Researcher: A serine that normally carries the phosphopantetheine arm marks this site. The target is a phosphopantetheine attachment site from Pseudonocardiaceae, possibly one domain of a larger protein.

Target: MTADISTPTVESIGAWLTERVAEYVDAPKESIASDVPFGEYGLDSVAAFTVCTDIEDHLGLVLEPTVLWDHPTIDALSAFLVGELNTAR

Starting binder: MSKNKKKKELSKSLLRRNKEAFEEFIKDMLEDAKEEFSEEKERGEFDDKARRRARKFLKALKRIRKRYPDFVSDDVLEEIEDVIEFLEELLEES

Predicted structure:
Amino acid sequence: MTADISTPTVESIGAWLTERVAEYVDAPKESIASDVPFGEYGLDSVAAFTVCTDIEDHLGLVLEPTVLWDHPTIDALSAFLVGELNTAR
Amino acid sequence: MSKNKKKKELSKSLLRRNKEAFEEFIKDMLEDAKEEFSEEKERGEFDDKARRRARKFLKALKRIRKRYPDFVSDDVLEEIEDVIEFLEELLEES
């Protein structure tokens, strides 16, 4: 992430999350629907915890480790993360 | 439909508000991780993708250890340390 003019959007975060989820479930990213709960893709608790850490590193946030259970779809999580970025500044 | 939503919200809140629930969640996750990575190694499936997953999970565990040392019992902390050592050895054997 650049520190200059690139501000993460719901769309850009959603695309990034899609790639992370696809990697962890070893599936094509085209098969990942942004409005389907993570558990339906086979994303287990190990992967969900790890994705949380990936998000923190990617966005510079501090998140509760339950964030993927609290916001269980790519759409919901993306909206939450944009909100967190707006308040964390 | 509303009762299911309320029950899910309570479950998520339990992890943030209930030390015992958080510890059980962590212990279950640790057992799942050891089983998953052990099986991949035994099957000869601990490839570059699996190693990357293991490294990322290792980083996540070290972050939990750093952030929550006072919120977990010594038993859970020891189990976290055991899995950290397990992953470090697994990654060095590659």

Modeller: Every structure and outcome here is computed, so the rankings reflect predicted interfaces and no measured affinity. Initially, the binder's first helix lays Phe25 and Met29 against target Ser45 and Phe49, while its second offers basic side chains to target Asp54, Glu56 and Asp57. Each variant makes swaps in the binder, starting from the best design so far, and is compared with that design.

Researcher: How does K12L+F22M+A60I fare?

Modeller: It ranks far lower, with no reliable placement. Beforehand, binder Lys12 touches target Asp70, binder Phe22 meets target Pro65, and binder Ala60 grazes target Phe49 and Thr53. Isoleucine may crowd that last spot, but its effect isn't isolated.

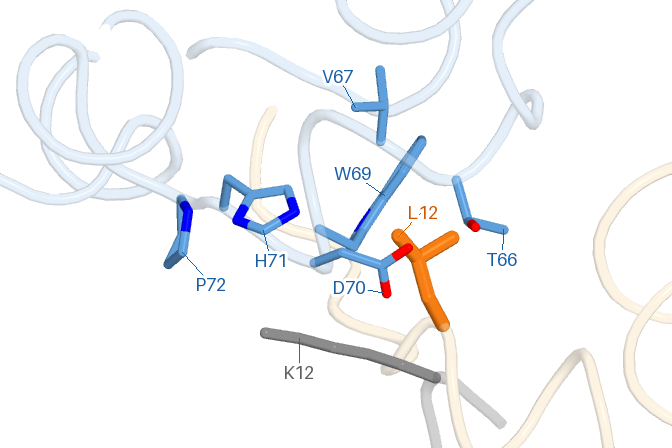
K12L overlaid on the earlier pose near target Trp69 and Asp70, with the old side chain gray, the new one orange and target residues blue. Dashes in these pictures mark polar contacts in a single prediction; the text follows the consensus of the predictions, so the two can differ.

Researcher: What about F22N+F57L?

Modeller: This ranks higher and becomes the best design so far. Binder Asn22 keeps the contact with target Pro65. On the second helix, Phe57 reaches only target Val46, whereas Leu57 also meets target Phe49 and Thr50. The pose shifts, bringing binder Leu61 onto target Phe49. Leucine may fit this largely nonpolar patch better, though either swap could be responsible.

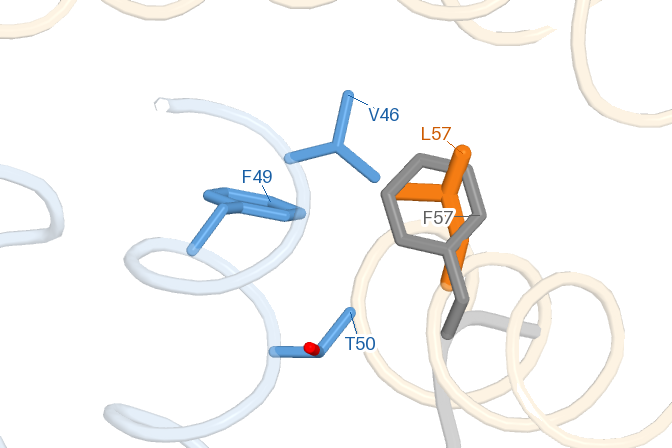
F57L beside target Val46, Phe49 and Thr50.

Researcher: And R53L+L57Y+L61V+R67Y?

Modeller: It scores below the best design so far. Binder Leu53 gains contacts and Tyr57 keeps leucine's partners, but Val61 hardly reaches target Phe49, and binder Tyr67 loses the salt bridge to target Glu56. Binder Phe25 also leaves target Ser45 and Phe49. Those losses plausibly outweigh the added packing.

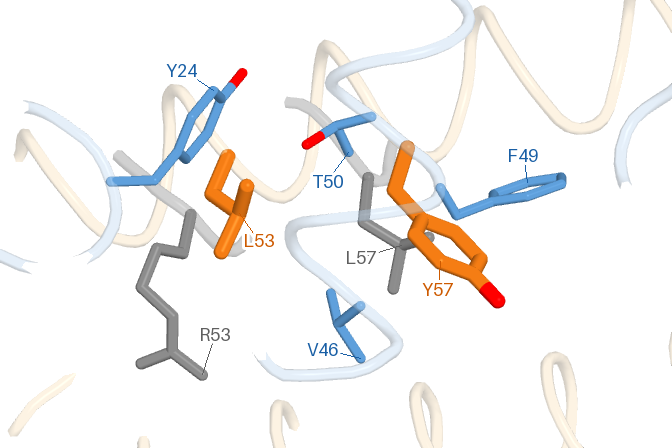
L57Y+R53L with target Tyr24, Val46, Phe49 and Thr50.

Researcher: What does K6L+N18E+D32E+R67L do?

Modeller: It is computed to be strongly unfavorable, and its pose is uncertain. Binder Asn18 lies against target Glu64, so glutamate there could be repelled. The swaps also replace binder Asp32, which hydrogen-bonds to target Ser45, and remove the charge pairing with target Glu56.

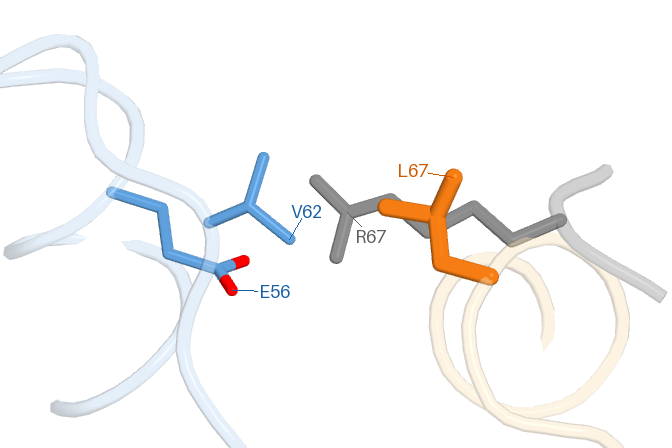
R67L near target Glu56 and Val62.

Researcher: How about E31K+D32E+R53H?

Modeller: That ranks far lower. Binder His53 rests on target Tyr24, which arginine only brushes, but binder Glu32 loses aspartate's hydrogen bond to target Ser45. Position 31 makes no lasting contact either way. The binder shifts and its Phe25 leaves target Phe49, which may contribute.

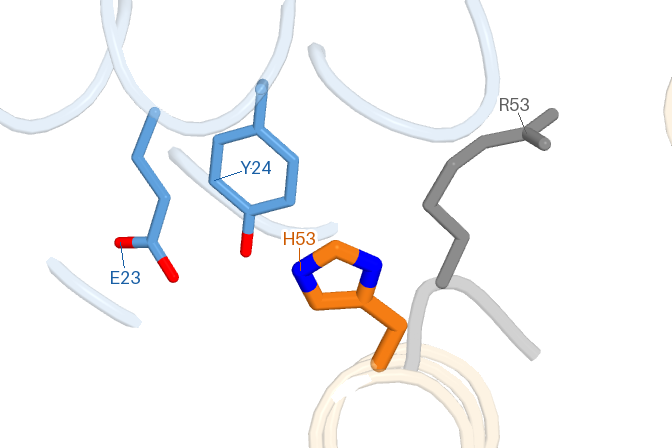
R53H beside target Glu23 and Tyr24.

Researcher: And E36D+L61Y?

Modeller: The variant scores far below the best design so far. Shortening binder Glu36 withdraws a negative charge from target Asp44, which ought to help. However, binder Tyr61 gives up leucine's packing on target Phe49 and only skims Val46, suggesting that the larger, polar ring fits poorly.

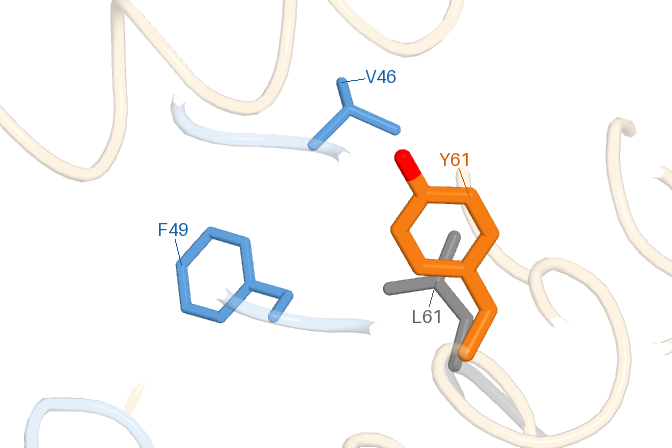
L61Y with target Val46 and Phe49.

Researcher: What happens with K49M+R63D+R67Y?

Modeller: It ranks much lower, without a dependable pose. All the replaced residues form salt bridges: binder Lys49 with target Asp26, binder Arg63 with target Glu56 and Asp57, and binder Arg67 with target Glu56. Removing those charges and adding an acid probably turns attraction into repulsion.

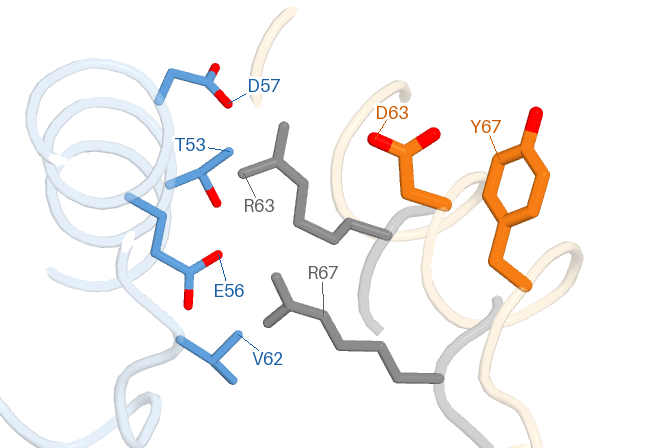
R63D+R67Y overlaid on the earlier pose near target Glu56, Asp57 and Val62.

Researcher: What about K49E+A60L+R63Y?

Modeller: The combination is computed to be very unfavorable, and no placement is trustworthy. Binder Ala60 sits against target Phe49, Thr50 and Thr53, where leucine may not fit. Binder Glu49 would face a like charge in target Asp26, and tyrosine cannot replace binder Arg63's salt bridges.

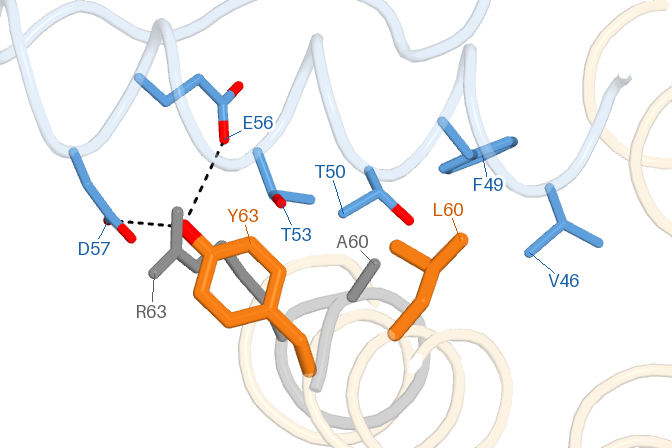
R63Y+A60L with target Phe49, Thr53, Glu56 and Asp57.

Researcher: How does K3L+N22K+D32N+R63N compare?

Modeller: It ranks lower. Binder Lys22 trades target Pro65 for contacts that include salt bridges to target Glu64 and Asp70. But binder Asn63 loses the bridges to target Glu56 and Asp57, and binder Asn32 loses the hydrogen bond to target Ser45. Position 3 stays out of contact. The new charge pairs apparently don't compensate.

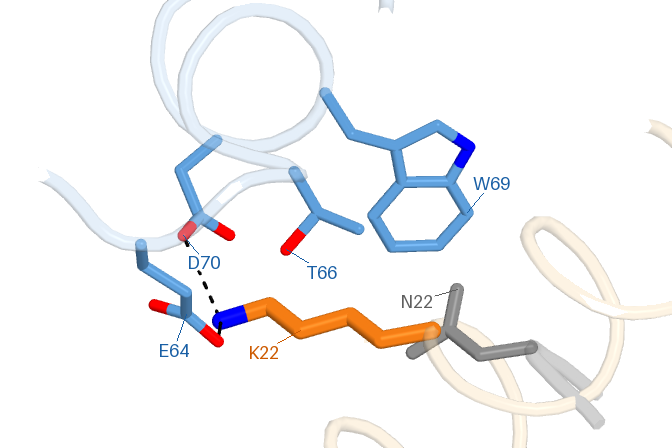
N22K near target Glu64, Thr66, Trp69 and Asp70, with the old binder overlaid on the new pose.

Researcher: And K56R+L61M?

Modeller: This pair scores below the best design so far. Binder Lys56 pairs with target Asp54, while arginine turns to target Glu23 and Tyr24. Binder Met61 still meets target Phe49, but the pose moves and binder Phe25 loses that ring. Even conservative swaps can apparently disturb packing on the other helix.

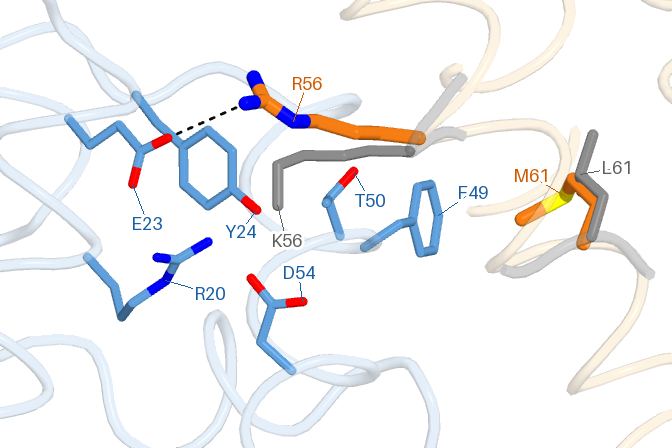
K56R+L61M with target Glu23, Tyr24, Phe49 and Asp54.

Researcher: What does K7V+K59N+R63T give?

Modeller: It ranks far lower and cannot be placed reliably. Binder Lys7 has no stable contact to lose, but Lys59 and Arg63 both pair with target Asp57. Neutralizing them opposite an acidic patch is the likely cost.

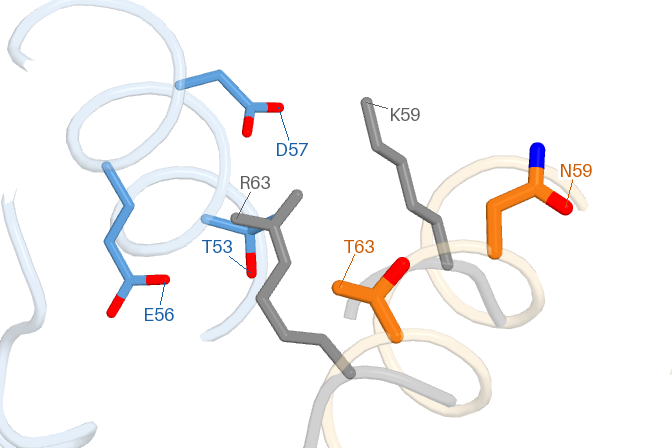
R63T+K59N overlaid on the earlier pose beside target Thr53, Glu56 and Asp57.

Researcher: How about L10F+R53Q+R67M?

Modeller: It is computed to be strongly unfavorable. Binder Phe10 gains a contact with target Thr87, and binder Gln53, like arginine, just grazes target Tyr24. Binder Met67 loses both the bridge to target Glu56 and the packing on target Val62, a plausible cause of the drop.

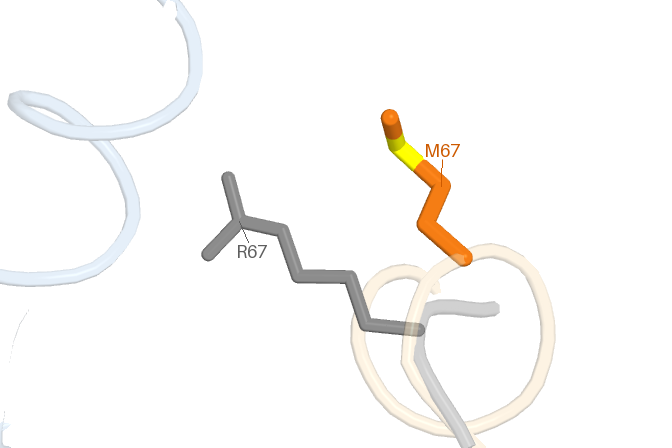
R67M with the old binder overlaid on the new pose and no target residue near enough to draw.

Researcher: And K7A+R53H+I64F?

Modeller: This scores above the best design so far and replaces it. Binder Ala7 nestles against target Thr87 and Ala88, where lysine makes no lasting contact. Binder His53 packs against target Tyr24 and hydrogen-bonds to its backbone, while binder Phe64 keeps isoleucine's partner, target Phe49. Closer fit may offset the salt bridges lost by binder Lys49, Lys56 and Lys59. No single swap earns the credit, and R53H also appears in a losing variant.

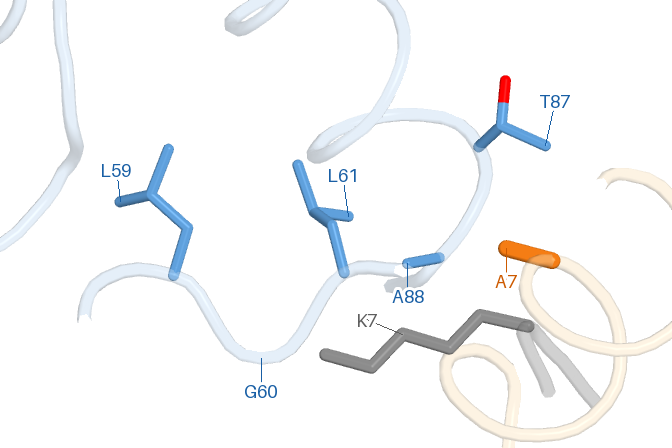
K7A near target Leu61, Thr87 and Ala88.

Researcher: What about K6M+A21R+E24R+R63K?

Modeller: It ranks higher, and these swaps are carried forward. Unlike alanine, binder Arg21 reaches the target, bridging its Glu64 and Asp70 and hydrogen-bonding to its Thr66. Binder Lys63 loses the bridge to target Glu56 but keeps the one to Asp57. Binder positions 6 and 24 remain out of contact, so Arg21 is the likeliest contributor, though it isn't tested alone.

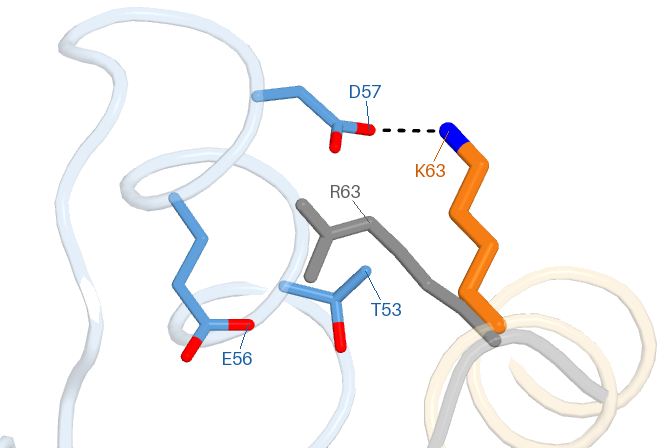
R63K beside target Thr53, Glu56 and Asp57.

Researcher: How does K12R+I26M+F64L fare?

Modeller: It scores far below the best design so far. Binder Met26 and Leu64 keep their predecessors' partners, including target Phe49, and binder Arg12 loses only a glancing touch on target Val62. Those contacts don't explain the drop. Elsewhere, binder Asn4 and Ala7 release target Ala88, which may matter.

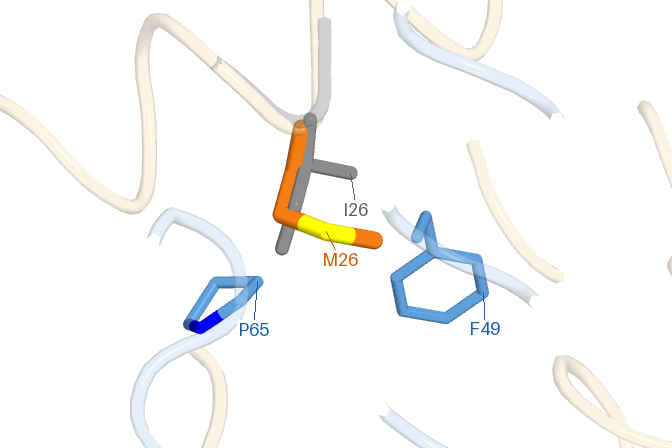
I26M with target Phe49 and Pro65.

Researcher: And R52I+A60Y?

Modeller: That ranks far lower. Binder Ile52 loses arginine's bridge to target Asp26 and its hydrogen bond to the target's Glu23 backbone. Binder Tyr60 keeps target Phe49 but exchanges target Thr50 and Thr53 for Cys52. Every larger residue tried at position 60 accompanies a steep fall, suggesting limited room, although other swaps are always present.

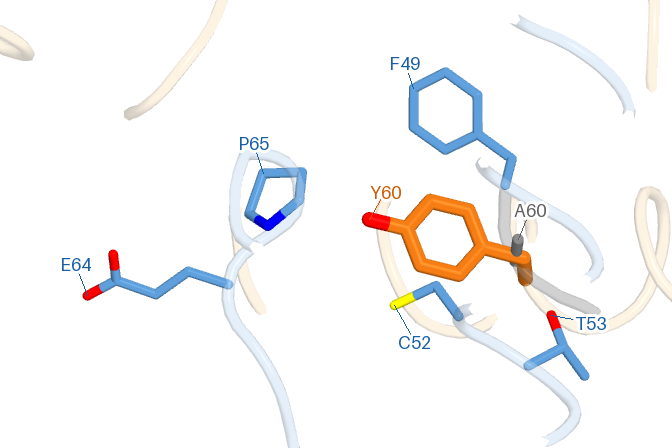
A60Y near target Phe49, Cys52 and Thr53, with the old binder overlaid on the new pose.

Researcher: What happens with K8M+F25L+F64M+R67Q?

Modeller: It is computed to be highly unfavorable. Binder Phe25 spans target Ser45, Phe49, Pro65, Thr66 and Trp69, while leucine retains only Thr66 and Trp69. Binder Gln67 loses the bridges to target Glu56 and Asp57, and binder Met8 leaves target Val62. Binder Met64 adds target Pro65, apparently too little to make up for the lost ring and charge.

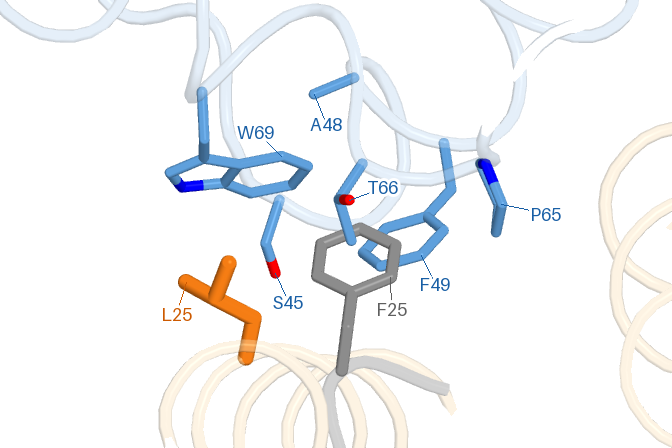
F25L with target Ser45, Phe49, Pro65, Thr66 and Trp69.

Researcher: Which design is best overall?

Modeller: The one carrying F22N+F57L, K7A+R53H+I64F and K6M+A21R+E24R+R63K. It ranks far higher than the start, with a confidently predicted interface.

Its sequence: MSKNKMAKELSKSLLRRNKERNERFIKDMLEDAKEEFSEEKERGEFDDKARRHARKLLKALKKFRKRYPDFVSDDVLEEIEDVIEFLEELLEES

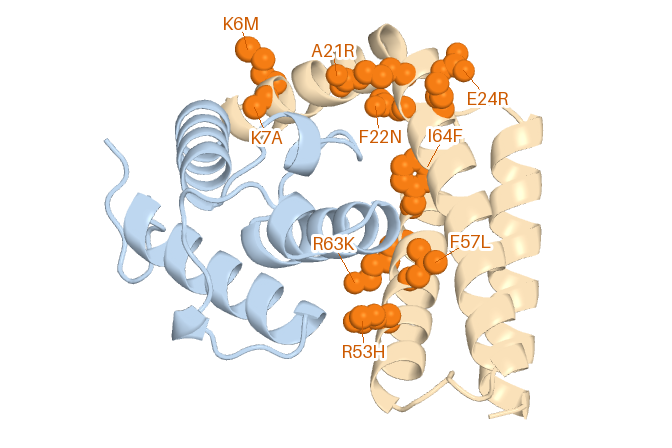
The whole final complex, with the target pale blue, the binder pale orange and side chains that differ from the start as orange spheres.

Researcher: What does this target want from a binder?

Modeller: The predictions favor a nonpolar cluster around target Phe49: aromatic rings at binder positions 25 and 64, supported by Ile26, Met29, Leu57 and Leu61, with a small alanine at 60. Around it, they favor positive charges at binder 63 and 67 for target Glu56 and Asp57, at binder 21 for target Glu64 and Asp70, and at binder 52 for target Asp26. At the edges, binder Ala7 fits against target Ala88, and binder His53 against target Tyr24. They disfavor enlarging binder position 60, replacing Leu61, shrinking Phe25, or removing the charge at 63 or 67. Since the swaps come in groups, each of these preferences remains an inference.